The target is a bacterial adenylate kinase, with the sequence: MRLILLGPPGAGKGTQGHRLHEAYGIPEISTGDILRVAVRNETSLGLEAKTYMDRGALVPDEVIIGIARERLAEADTEPGFILDGFPRTVAQAEALDQMLLESQRPLDHVISIEVPEEELLQRLANRREIEGREDDSDDAIRHRLEVYQRQTAPLIDYYRKTGLLRPVPGVGTVDDIAQHITSVL

The starting binder is a 126-residue nanobody: QVQLVESGGGLVQAGGSLRLSCAVSGRVSDNDFMGWFRQAPGKEREFVAGIFLIIDSTYVADSAKGRFTISRDNAKNSVYLQMDSLKPEDTALYYCAANEFDFNAGYNGAEDMDYWGQGTQVTVSS

Predicted starting complex, target first:
């Protein structure tokens, strides 16, 4: 089972990814996991990525794509995987599709957890109140959500055109959302 | 839920040192970025130093380079900011913050952080 998990901040993506890991015995692969494996294995691309990060610079797309290829070549990904946080751009999605075609391991589903903006604002506002912070205004939260939507919309369109996109309602209990996800698998 | 609690702030003479601590409670993702930010009166919150927990990669802002060091202690689930050669312009409310690492987004801007502490005051007298 080869999955991508998409969702805005506050959507419960991490909780649902962990549930899928437990249910199918497949690794949950985050952007950090991709990086950790490349650096631990001391690959030339992994060390290059670390050099950019040590300077406070963004890692170039070709380096990101290369270390993602290295991670997906690891043996623990043979039964499948759950990608979270990669791809983030259409260029990265195209590169991923090509990698998986070359290894005869196409994606099965791209799960998009859909949460209404007002629900996300409430979840993030409740977190702010519990934590007692004053600097996360509603406007700042809305700005982050607008940036997320703008950056993610082309990616969602890409996967919709390939027929892999599975939108699911991201409202209700953790169990409710898990059932919505299971129903599209 | 993740909670971040800063400590170690206080009043110190110029040229002195302080060590700030950020205690993490709850589950933090292994791929998280943690950072220190500061906000002086009348100024915007600014990045000071950060660490990618996954690979122990650290970065210190130019204004603090050579004077501040960020580190972590996995056994205590804590991140530290060692501040040496303090100057009056270092006076600020210091915040610990965290987010999930993202290759395509900035990780040293305040708008990129998912979790924030309450802050600890550092005051440097001349």
């Amino acid at each position: 089972m080869r999955l991508i998990l998409l969702g805005p901040p506050g959507a419960g993506k991490g909780t649902q990814g962990h549930r899928l890991h437990e249910a199918y015995g497949i690794p949950e692969i985050s952007t950090g996991d991709i990086l950790r494996v490349a650096v631990r294995n001391e690959t030339s691309l992994g060390l290059e990525a670390k050099t950019y990060m040590d300077r406070g610079a963004l890692v170039p797309d070709e380096v990101i794509i290369g270390i993602a290829r290295e991670r997906l070549a690891e043996a623990d990904t043979e039964p499948g995987f759950i990608l979270d946080g990669f791809p983030r751009t259409v260029a990265q999605a195209e590169a991923l599709d090509q990698m998986l075609l070359e290894s005869q391991r196409p994606l099965d589903h791209v799960i998009s957890i859909e949460v209404p903006e007002e629900e996300l604002l409430q979840r993030l506002a409740n977190r702010r109140e519990i934590e007692g912070r004053e600097d996360d205004s509603d406007d700042a939260i809305r700005h982050r959500l607008e940036v997320y939507q703008r950056q993610t919309a082309p990616l969602i369109d890409y996967y919709r055109k390939t027929g892999l996109l599975r939108p699911v309602p991201g409202v209700g209990t953790v169990d409710d959302i898990a059932q919505h996800i299971t129903s599209v698998l | 839920q993740v909670q971040l609690v800063e400590s170690g702030g206080g009043l110190v003479q110029a040229g002195g040192s302080l060590r700030l601590s950020c205690a993490v409670s709850g589950r933090v993702s292994d791929n998280d970025f943690m950072g220190w930010f500061r906000q002086a009166p009348g100024k915007e919150r600014e990045f000071v130093a950060g660490i990618f927990l996954i690979i122990d990669s650290t970065y210190v802002a130019d204004s603090a380079k050579g004077r501040f060091t960020i580190s972590r202690d996995n056994a205590k689930n804590s991140v530290y900011l060692q501040m040496d050669s303090l100057k009056p312009e270092d006076t600020a409310l210091y915040y610990c913050a965290a987010n999930e690492f993202d290759f395509n987004a900035g990780y040293n801007g305040a708008e990129d952080m998912d979790y924030w502490g309450q802050g600890t005051q550092v005051t440097v007298s001349s």

The site includes a largely hydrophobic patch formed by target Ile34, Leu35, Val39, Met53, Val59, Ile64 and Ile67, along with the basic residues Arg36, Arg88, Arg127 and Arg144. The nanobody meets it mainly through its CDR2 and CDR3 loops. All structures and changes in binding described here come from computation, not experiment. Numbering is sequential along each chain and follows no antibody scheme, and edits are always to the binder.

Trial 1 applies Glu100→Asn, Tyr107→Lys and Tyr115→Glu to the starting design, and the result ranks lower. Originally, binder Tyr107 rests against target Gly56 and Tyr115 against target Arg127, while Glu100 lies near the like charge of target Asp84. The variant cannot be placed reliably, so its contacts are unknown. Losing the aromatic rings may outweigh any relief of repulsion, and the starting design remains the current lead.

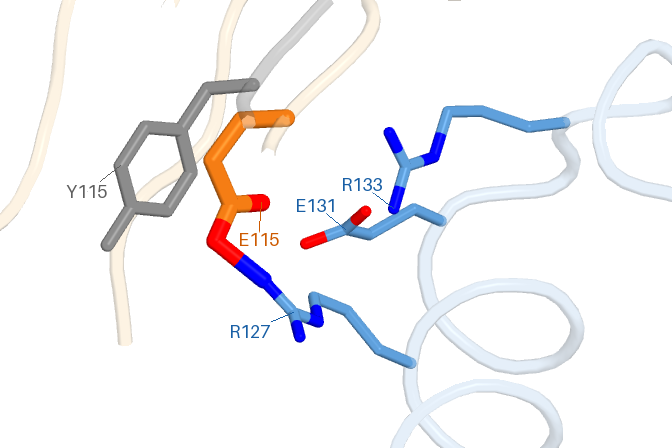
Tyr115→Glu, with the old side chain in gray, the new one in orange, and target Arg127, Glu131 and Arg133 in blue. The close-ups each come from a single predicted structure, whose polar contacts are dashed; some don't hold up in repeat predictions, and the text doesn't count them.

Trial 2, Ile54→Val with Asn99→Ile, ranks higher and becomes the current lead. The smaller valine in CDR2 still lies against target Gly32 and Arg36, and position 99 in CDR3 has no lasting contact in either form. Elsewhere, binder Asn31 gains a hydrogen bond to target Arg36, binder Ile55 reaches target Lys50, and binder Glu100 no longer sits near target Asp84. The benefit may therefore be indirect.

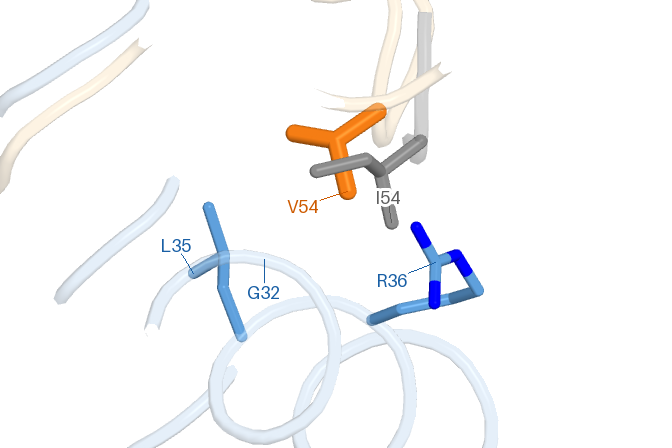
Ile54→Val beside target Gly32, Leu35 and Arg36.

In trial 3, Asn31→Val and Tyr115→Arg make the design much less likely to bind, by the model. Valine cannot supply the side-chain hydrogen bond that Asn31 makes to target Arg36, and arginine puts positive charge where Tyr115 grazes target Arg127 and Arg128. Either could be costly, but there is no reliable model of the complex to confirm it.

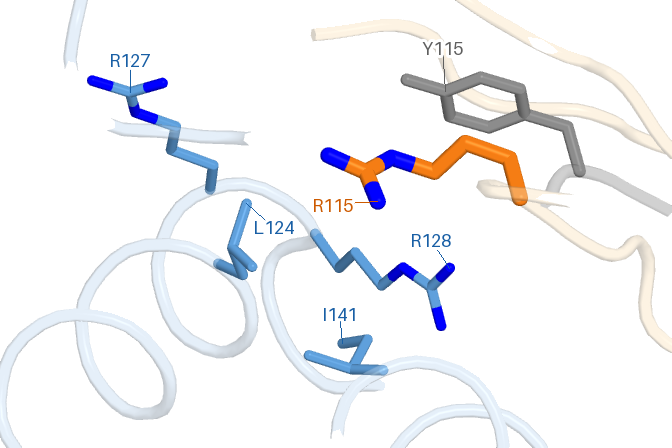
Tyr115→Arg with target Leu124, Arg127, Arg128 and Ile141.

Trial 4 pairs Tyr59→Phe with Phe101→Asp and is expected to give a weaker binder. Position 59 keeps its contacts with target Arg55 and Gly56. Phe101, however, covers target Thr31, Leu35 and Met53, whereas aspartate only brushes target Arg88. The nanobody shifts, and its Phe103 loses target Ile34 and Ile67. Replacing a ring on a nonpolar surface with a charge is the likelier cause.

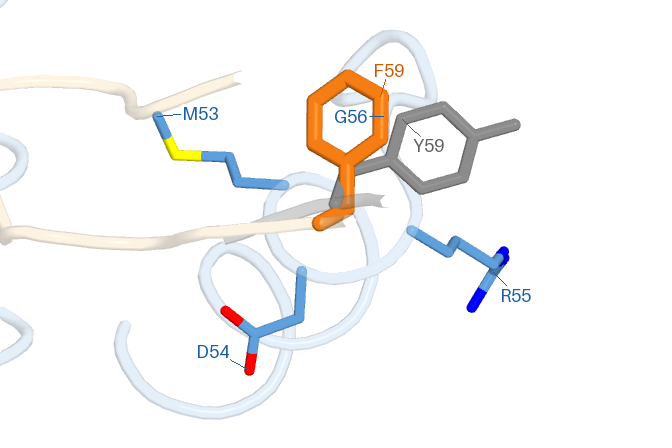
Tyr59→Phe next to target Met53, Asp54, Arg55 and Gly56.

With Ala105→Ile and Asn108→Thr, trial 5 is more likely to bind, by the model, and both edits are carried forward. Binder position 105 only skims target Leu58 before and after, and position 108 has no stable partner on the target. The contacts do not explain the gain.

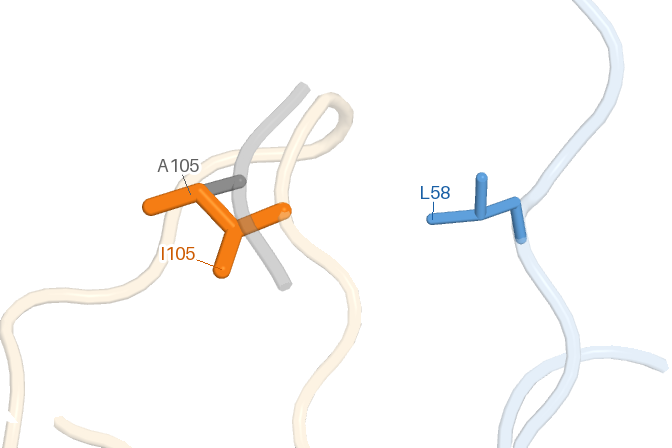
Ala105→Ile near target Leu58.

Trial 6 introduces Asp32→Tyr, Gly106→Pro and Asp112→Asn; it ranks higher and becomes the current lead. Positions 32 and 112 make no persistent contact, and proline, like glycine, just reaches target Leu58. Binder Asn31 gains a hydrogen bond to the backbone of target Gly32. Proline may stiffen CDR3 in a useful shape, but its effect cannot be separated from the removal of the two acids.

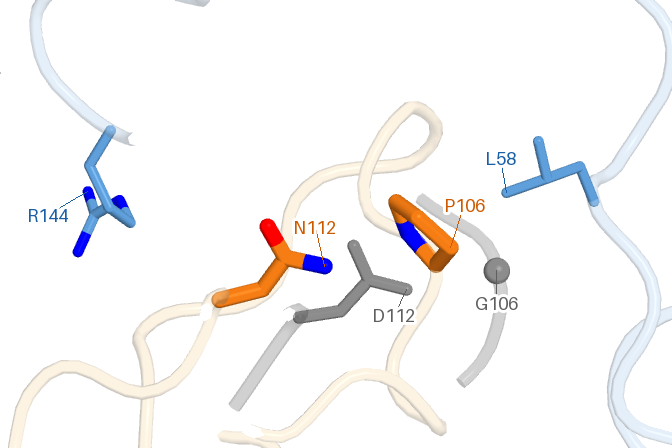
Gly106→Pro and Asp112→Asn with target Leu58 and Arg144.

Trial 7 combines Ile55→Pro, Asn112→Leu and Tyr115→Phe, and a much weaker binder is expected. Ile55 spans target Leu35, Val39, Lys50 and Met53, of which proline retains only Val39 and Met53. Binder Val54 and Phe101 also lose target Gly32. Since Phe115 still meets target Arg127 and Leu112 only grazes target Arg144, poorer CDR2 packing is a plausible cause, though the other edits may contribute.

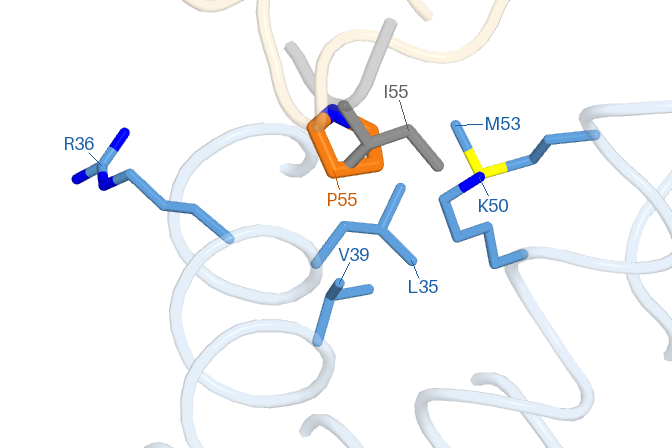
Ile55→Pro among target Leu35, Arg36, Val39, Lys50 and Met53.

Asp56→Gly and Met113→Ile, in trial 8, leave the ranking about the same and are not kept. Position 56 has no lasting contact either way, and position 113 trades a glancing contact with target Arg144 for one with Arg128. Neither side chain appears to contribute much.

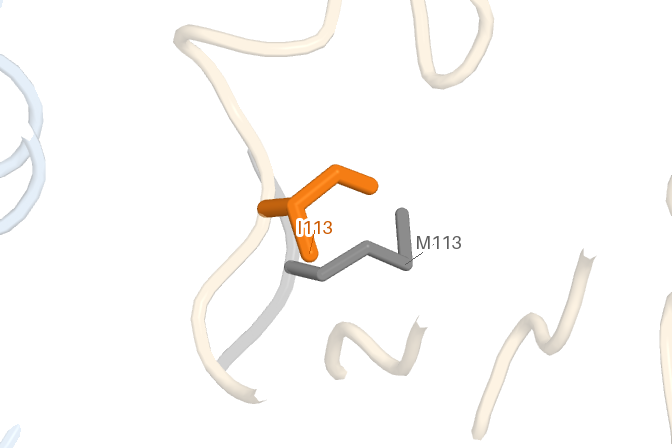
Met113→Ile, with no target residue close enough to draw.

Trial 9 makes the edits Tyr59→Lys, Asn104→Met and Asp114→Asn, and ranks lower. Asp114 forms salt bridges with target Arg127 and Arg144, which neutral asparagine cannot maintain. Lys59 gives up the ring's packing against target Arg55 and Gly56 and brings a positive charge near that arginine. Position 104 stays against target Arg88, so the other two edits are the more evident liabilities.

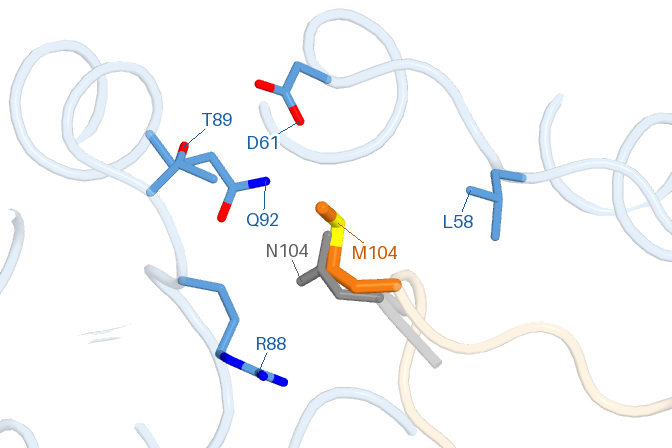
Asn104→Met with target Leu58, Asp61, Arg88, Thr89 and Gln92.

In trial 10, Phe52→Tyr, Ile55→Pro and Phe101→Ile yield a design that the model finds less likely to bind. Tyr52 preserves the contact with target Met53, but Pro55 again loses target Lys50. Ile101 keeps the backbone hydrogen bond to target Thr31 while losing the ring's packing across target Thr31, Gly32, Leu35 and Met53. This suggests that hydrophobicity alone is not enough at position 101. New hydrogen bonds elsewhere, including binder Asn104 to target Gln92, apparently do not compensate.

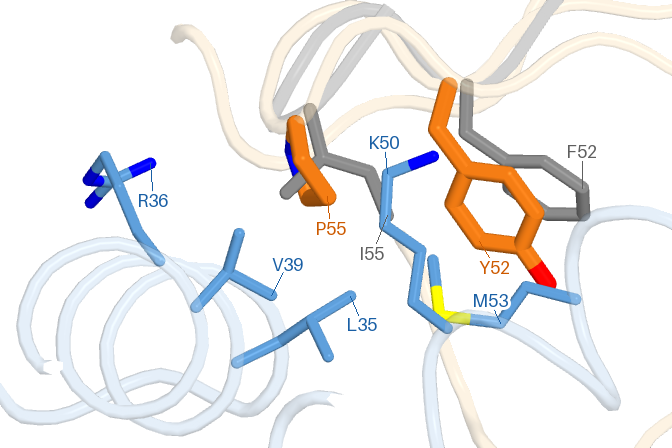
Ile55→Pro and Phe52→Tyr with target Leu35, Arg36, Val39, Lys50 and Met53.

Trial 11, with Asp30→Glu, Phe52→Tyr and Asn104→Arg, is expected to be a weaker binder. The contacts change little: position 30 stays at the edge near target Arg36, position 52 on target Met53, and position 104 on target Arg88. Repulsion between binder Arg104 and target Arg88 is one possible cause, and the added hydroxyl beside target Met53 is another.

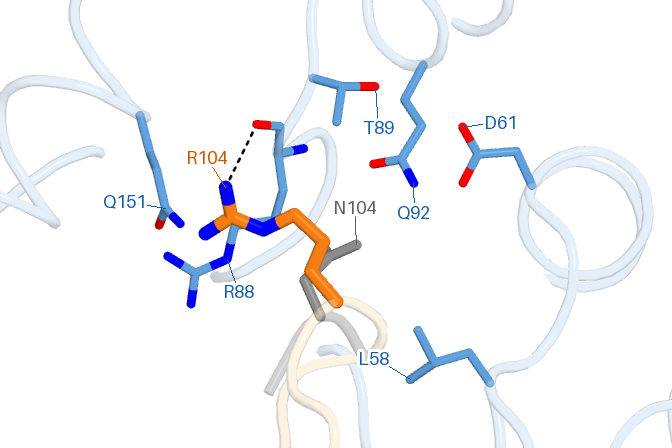
Asn104→Arg near target Leu58, Asp61, Arg88 and Gln92.

Trial 12 tests Met34→Ile, Gly109→Thr and Met113→Ile and ranks about level with the current lead, which stays in place. Binder positions 34 and 109 do not engage the target steadily. The backbone of Ile113 hydrogen-bonds to target Arg144, and binder Ser57 bonds to the backbone of target Asp54, with no evident net benefit.

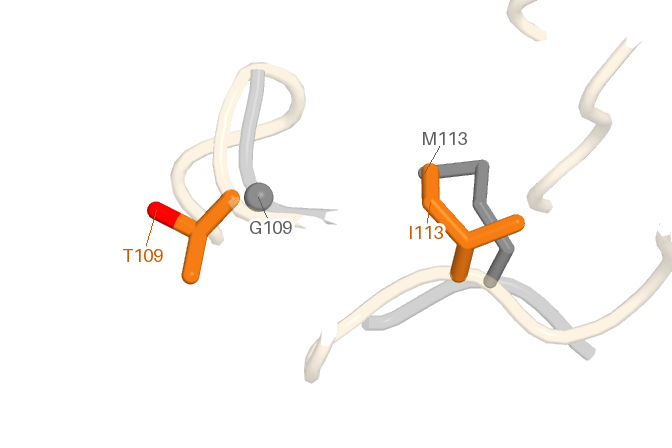
Met113→Ile and Gly109→Thr, with no target residue within drawing range.

In trial 13, Ser29→Asn with Met113→Ile is about as likely to bind as the current lead, by the model, and is not adopted. Neither new residue holds a target contact, so the light touch of Met113 on target Arg144 seems dispensable.

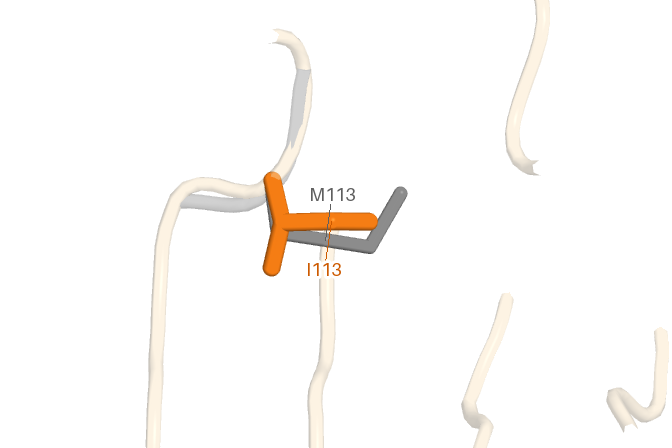
Met113→Ile, with the old binder overlaid on the new pose and no target residue near enough to show.

Trial 14 pairs Ser29→Asn with Met34→Ile, and expected binding is essentially unchanged. Both CDR1 positions lack stable contacts before and after, while binder Asn31 exchanges its hydrogen bond to target Gly32 for one to target Arg36. The current lead is retained.

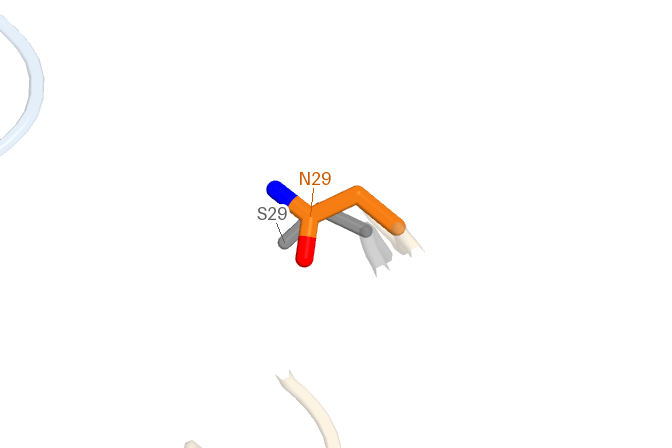
Ser29→Asn, with no target residue close enough to appear.

Gly109→Thr and Met113→Ile together, in trial 15, rank about the same as the current lead and are not kept. Thr109 finds no steady partner, and the Ile113 backbone again bonds to target Arg144. Binder Phe52 gains target Leu35 as binder Phe101 loses target Gly32, small shifts that may offset each other.

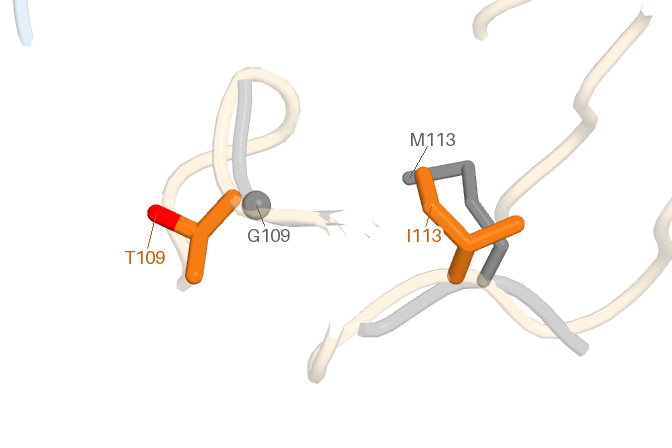
Met113→Ile and Gly109→Thr, without any target residue near enough to draw.

The best design overall comes from trial 6 and carries Asp32→Tyr, Ile54→Val, Asn99→Ile, Ala105→Ile, Gly106→Pro, Asn108→Thr and Asp112→Asn. It ranks far higher than the start, and its interface is predicted with moderate confidence.

Its sequence is: QVQLVESGGGLVQAGGSLRLSCAVSGRVSDNYFMGWFRQAPGKEREFVAGIFLVIDSTYVADSAKGRFTISRDNAKNSVYLQMDSLKPEDTALYYCAAIEFDFNIPYTGAENMDYWGQGTQVTVSS

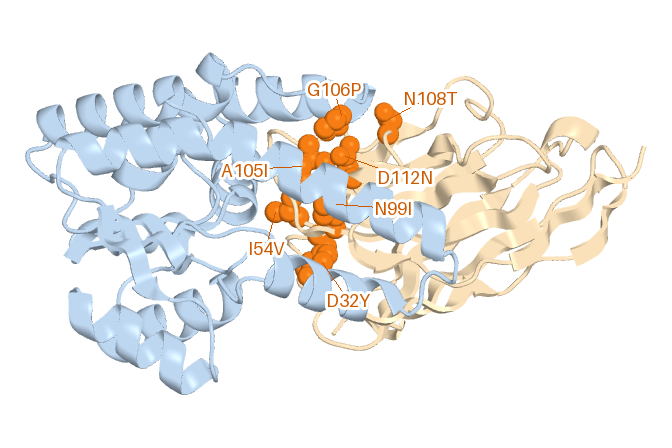
The final complex, with the target in pale blue, the binder in pale orange and side chains that differ from the start as orange spheres.

The predictions favor a binder that covers the target's hydrophobic patch with large nonpolar side chains. Binder Phe101 and Ile55 lie over target Leu35 and Met53, binder Phe52 adjoins that methionine, and binder Phe103 extends to target Ile34, Val59, Ile64 and Ile67. Valine suffices at binder position 54. Around this core, the target's arginines are best met with acids or aromatic rings: binder Asp102 at target Arg88, Asp114 at target Arg127 and Arg144, Tyr59 at target Arg55, and Tyr115 at target Arg127. The predicted gains come from grouped edits that preserve these contacts and mostly make peripheral loop positions less polar or less flexible.

The predictions disfavor designs with proline at binder position 55, tyrosine at 52, no ring at 101, no acid at 114, a charge of either sign at 115, or new positive charge beside the target's arginines. Each of these appears only alongside other edits, so its individual cost remains an inference. The edits tried at binder positions 29, 34, 56, 109 and 113 make little predicted difference.